A binder at this site on the glycine cleavage system H protein from Flavobacteriaceae faces a chemically mixed surface. Aliphatic and aromatic side chains lie among carboxylates and asparagine amides, so covering the greasy parts risks burying polar groups without a partner. The binder here is a nanobody of 113 residues. All structures and binding outcomes below are computed, not measured.

Target sequence: MLQVPKNRYYTKDHLWLQKIGIYDFYVGITDFGQKELGTIDLIELTPKKKLLKEGTSWGVVYGINNILNLMTPFDCVILERNEELQKHITYINTAPYKYWFAILSSKIETASLLTYQEYKELTQ

Starting nanobody: QVQLQESGGGLVQAGGSLRLSCAASGNSISDYIIGWYRQAPGKEREFVAAIKDDGSPVYADSVKGRFTISRDNAKNTVYLQMNSLKPEDTAVYYCASSNFGYWGQGTQVTVSS

Numbering runs sequentially along each chain and follows no antibody scheme. At the start, the nanobody's CDR3 and framework Y37 meet the target's I67 and its neighbors, while CDR2 reaches the target's E44 and Y62. Each variant is made from the baseline, the best design so far, and compared with it.

G101N replaces a CDR3 glycine that only grazes the target's N66. The variant ranks better and becomes the baseline. The asparagine finds no lasting partner, and the binder's W103 loses touch with the target's N65, so the contacts do not explain the gain.

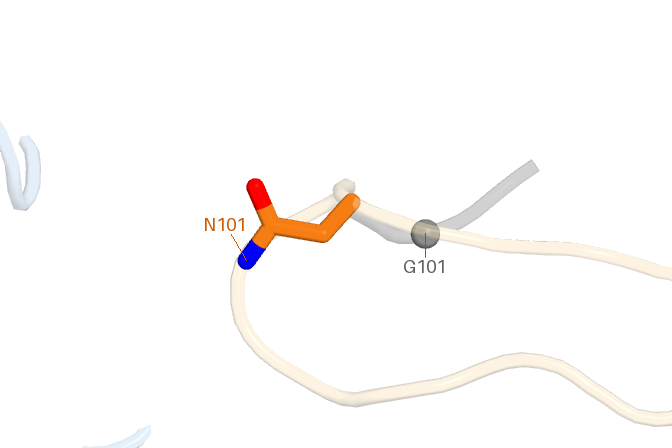
The G101N change, with no target residue near enough to draw; close-ups show the old side chain in gray, the new one in orange and target residues in blue. Each close-up shows one of several predicted models, with close polar atoms joined by dashes; the text goes by what most predictions agree on, which may be fewer bonds.

F100Y adds a hydroxyl to the CDR3 phenylalanine that nestles among the target's H14, F32, G33, E36, L37, N66 and L68. This is predicted to weaken binding greatly. Of those neighbors, tyrosine keeps only N66, which suggests that the recess has no room or partner for the hydroxyl.

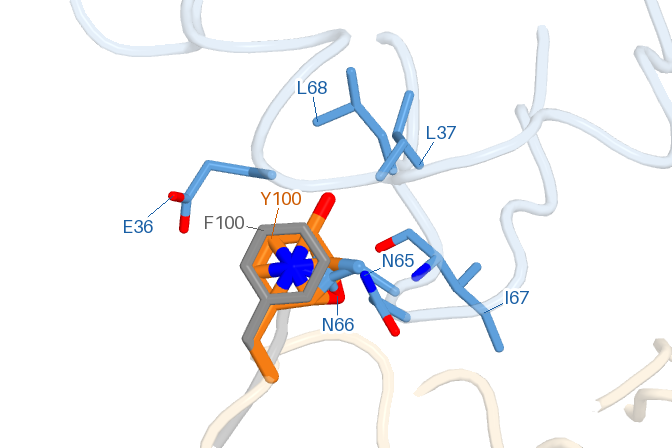
F100Y near target E36, L37 and N65 to L68, with the old binder laid onto the new pose.

G35P puts proline at a CDR1 position where glycine just brushes the target's I67. The variant ranks far worse, and no reliable complex emerges. Proline restricts the backbone, which this baseline may not accommodate, but there are no contacts to check that against.

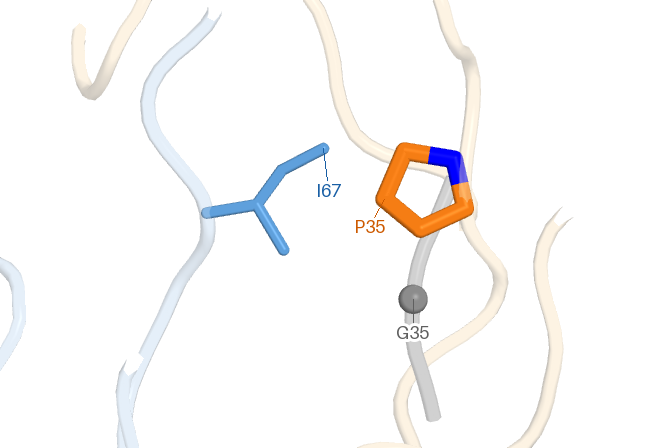
G35P beside target I67.

In CDR2, K52H exchanges the lysine that forms a salt bridge with the target's E44. A much weaker binder is expected, with no dependable placement on the target. Histidine is shorter and mostly neutral, so it may be unable to replace the lysine in this setting.

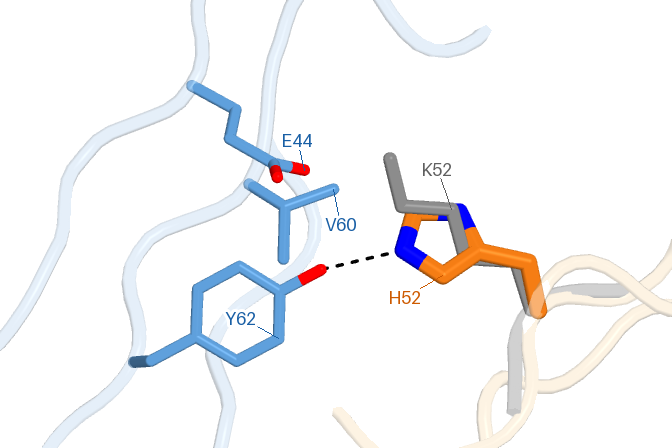
K52H with target E44, V60 and Y62.

F100S removes the CDR3 ring that lies against the target's H14, F32, L37 and L68. It ranks far worse. Serine makes only a backbone hydrogen bond to the target's N66, the nanobody shifts, and its N99 loses the bond to the target's D13. Together with the tyrosine result, this suggests that the recess favors a nonpolar ring.

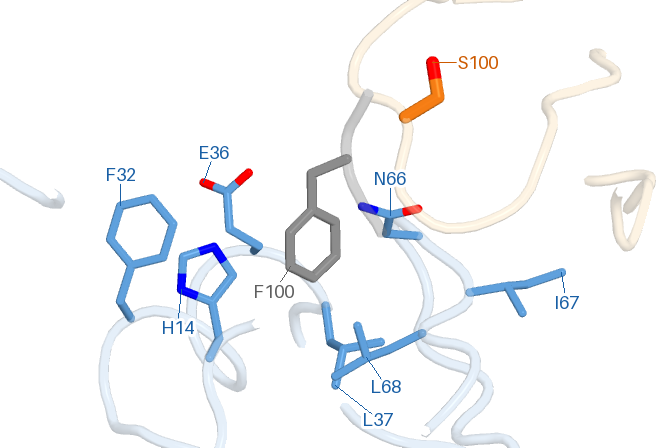
F100S among target H14, F32, E36, L37, N66, I67 and L68.

V58L lengthens the CDR2 valine that rests on the target's Y62. Binding is predicted to weaken sharply, and the nanobody has no convincing position. Leucine is also hydrophobic, so its added length or different branching is the likelier problem.

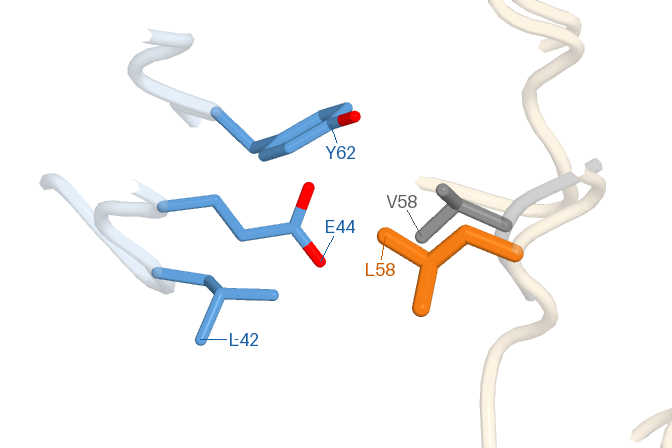
V58L near target L42, E44 and Y62.

V58F places an aromatic ring at the same contact with the target's Y62. This variant also ranks far worse and yields no trustworthy complex. Stacking on the tyrosine is chemically possible, but the space may be too tight.

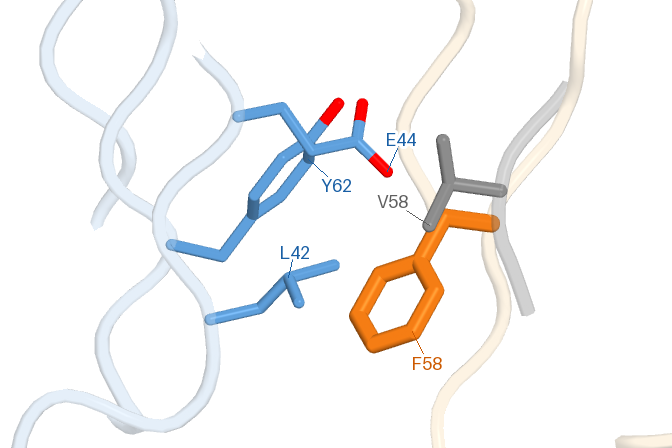
V58F near target L42, E44 and Y62.

V58W substitutes tryptophan for that valine beside the target's Y62. The result is expected to be a far weaker binder, again without a settled placement. Every larger residue tried here fares badly, which points to a size limit in this arrangement.

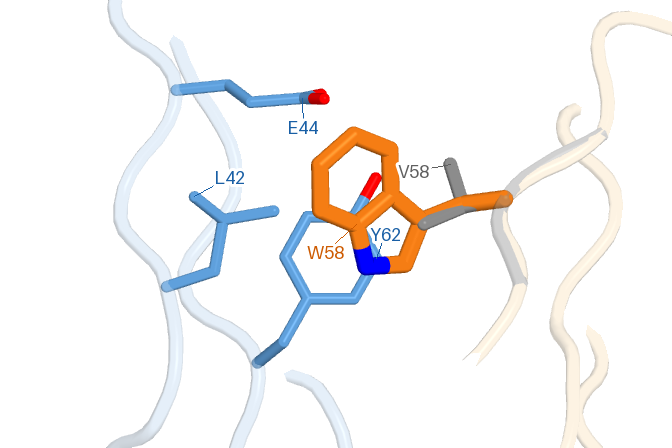
V58W, laid onto the earlier design's pose, near target L42, E44 and Y62.

I33T makes a CDR1 residue smaller and more polar where isoleucine touches the target's V60, I67 and N69. The change is predicted to strengthen binding and is carried forward. Threonine keeps V60 and I67, and its backbone hydrogen-bonds to N69. The nanobody moves: its Y32 reaches the target's N69 and M71, its Y37 bonds to the backbone of the target's G63, and its F47 and V58 leave the target's Y62. The gain may come from this new seating more than from the hydroxyl directly.

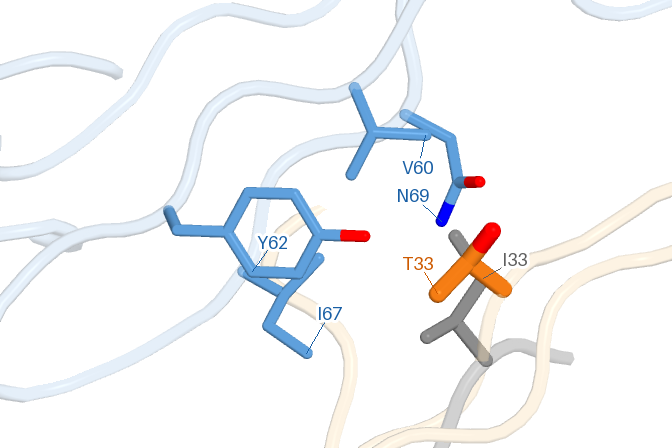
I33T with target V60, Y62, I67 and N69.

D31E+Y32L alters adjacent CDR1 residues. The aspartate skims the target's G55, S57, N69 and M71, and the tyrosine leans on N69 and M71. The variant ranks about the same, and the baseline stays. Glutamate reaches the target's T56 and bonds to the backbone of S57, while leucine keeps the tyrosine's partners. The binder's S98 gains hydrogen bonds to the target's N69, but CDR3 loses others to D13, H14 and N66, so the effects may cancel.

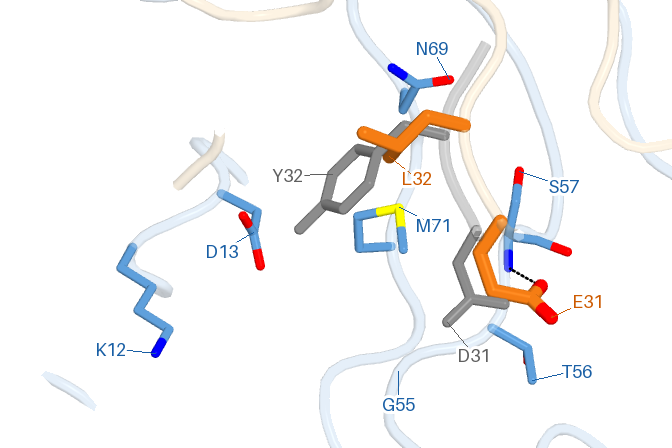
D31E+Y32L with target K12, D13, G55 to S57, N69 and M71.

G35R introduces arginine at the CDR1 glycine that lightly touches the target's I67. It is predicted to weaken binding severely, leaving no credible complex. A long, charged side chain probably fits poorly so close to this hydrophobic residue.

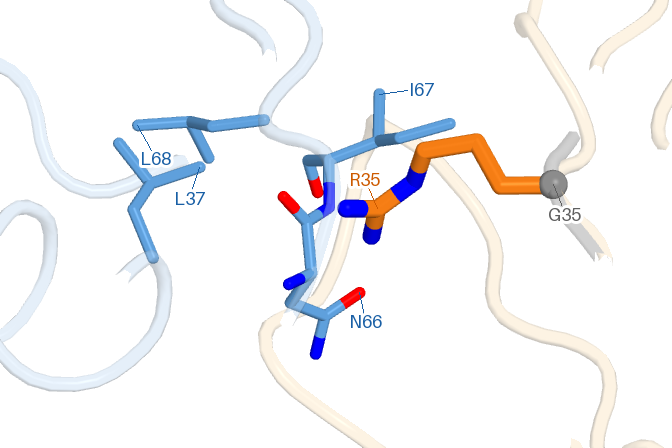
G35R, laid onto the earlier design's pose, near target L37, N66, I67 and L68.

I34Y enlarges a CDR1 isoleucine that has only marginal contact with the target's I67. The variant ranks far worse and cannot be placed reliably. This position usually points into a nanobody's core, so tyrosine may disturb the support for the loop.

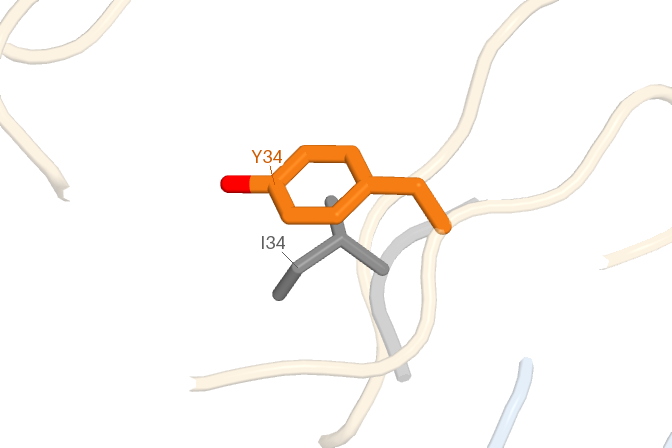
I34Y, with no target residue close enough to draw.

D31R+N101D reverses the charge of the CDR1 aspartate near the target's G55 and M71, and replaces the CDR3 asparagine, which in the current baseline hydrogen-bonds to the target's H14. A much weaker binder is expected. Arginine bonds to the backbone of G55 and touches M71, but D101 has no stable partner, and the binder's S97 and S98 lose bonds to the target's N69 and H14. A new carboxylate may be unwelcome near the target's D13, though either change could be responsible.

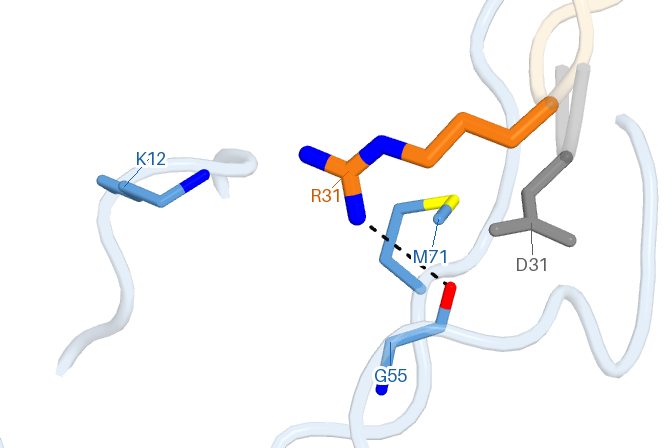
D31R with target K12, G55 and M71.

S28T+T33V changes two CDR1 positions: a serine with no regular target contact, and the threonine that touches the target's V60 and I67 and bonds through its backbone to N69. The pair ranks far worse. T28 stays out of contact, while valine touches the same target residues but lacks the hydrogen bond. Isoleucine also lacks it, so threonine may help position the backbone, although an effect of S28T cannot be excluded.

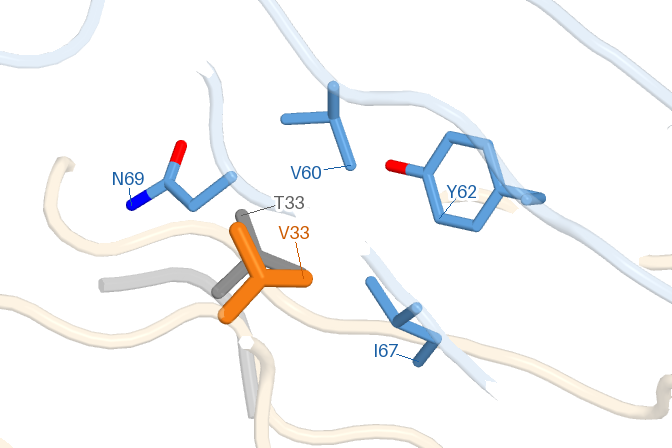
T33V with target V60, Y62, I67 and N69.

G35P+K52H combines two earlier changes, at the glycine grazing the target's I67 and the lysine paired with the target's E44. This variant is expected to be a stronger binder and becomes the baseline. Proline sits against I67, histidine hydrogen-bonds to E44, and the binder's F47 returns to the target's Y62, although N101 loses its bond to the target's H14. Each change alone ranks far worse on the baseline containing I33. The new seating with T33 may suit them, or they may need each other; these variants cannot tell the two explanations apart.

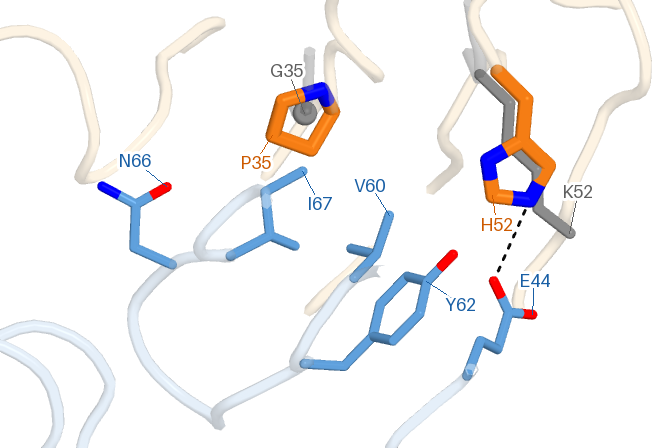
G35P+K52H with target E44, V60, Y62, N66 and I67.

A96E puts a carboxylate at the base of CDR3, where alanine scarcely meets the target's N66. Binding is predicted to weaken, and the change is dropped. Glutamate lies against N66, and the binder's F100 gains contact with the target's H14 and E36, but the binder's S98 loses its hydrogen bonds to N66 and the backbone of I67. Those bonds are probably worth more than the added packing.

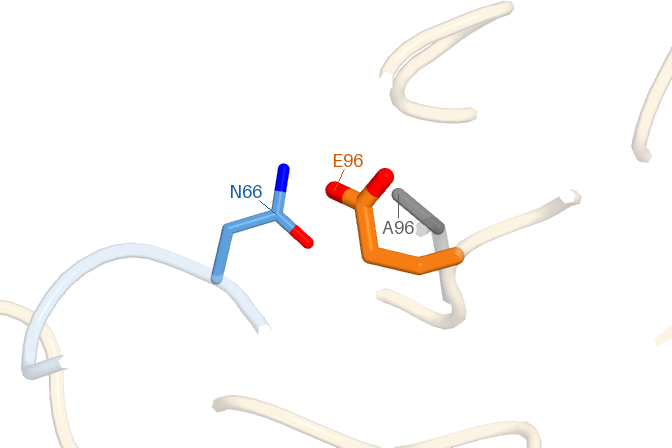
A96E beside target N66.

The best design overall carries I33T+G35P+K52H+G101N. It ranks far better than the start, and its interface is predicted with confidence.

Final nanobody: QVQLQESGGGLVQAGGSLRLSCAASGNSISDYTIPWYRQAPGKEREFVAAIHDDGSPVYADSVKGRFTISRDNAKNTVYLQMNSLKPEDTAVYYCASSNFNYWGQGTQVTVSS

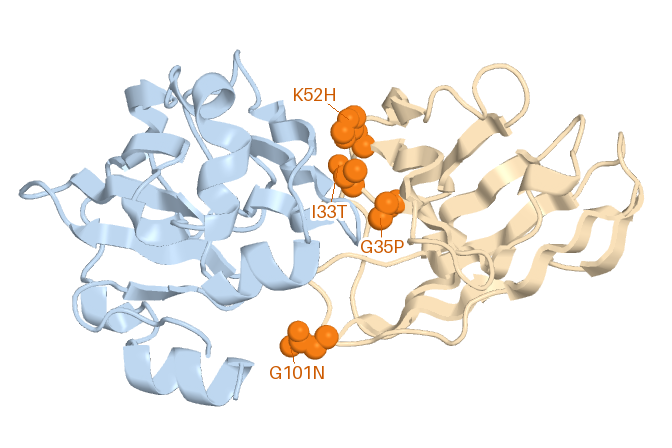
The whole final complex, with the target in pale blue, the binder in pale orange and side chains that differ from the start as orange spheres.

The predictions favor a binder that satisfies the polar groups along the target's G63 to N69 while covering I67 with compact side chains. In CDR3, small polar S97, S98 and N99 bond to the target's D13, N66, N69 and the I67 backbone. The binder's T33 and P35 cover I67, and its aromatic Y32, Y37, F47 and W103 meet the target's M71, I64, Y62 and N66, respectively. Binder position 52 suits a hydrogen-bond donor for the target's E44, with histidine favored only alongside T33 and P35. Phenylalanine is preferred to tyrosine or serine at binder position 100, although it is not among the final design's steady contacts, and asparagine is preferred to glycine at 101.

On the binder, the predictions argue against extra bulk at 34 and 58, arginine at 35 and glutamate at 96. They also show that new contacts can cost existing hydrogen bonds, and that a change disfavored in one baseline may be favored in another combination.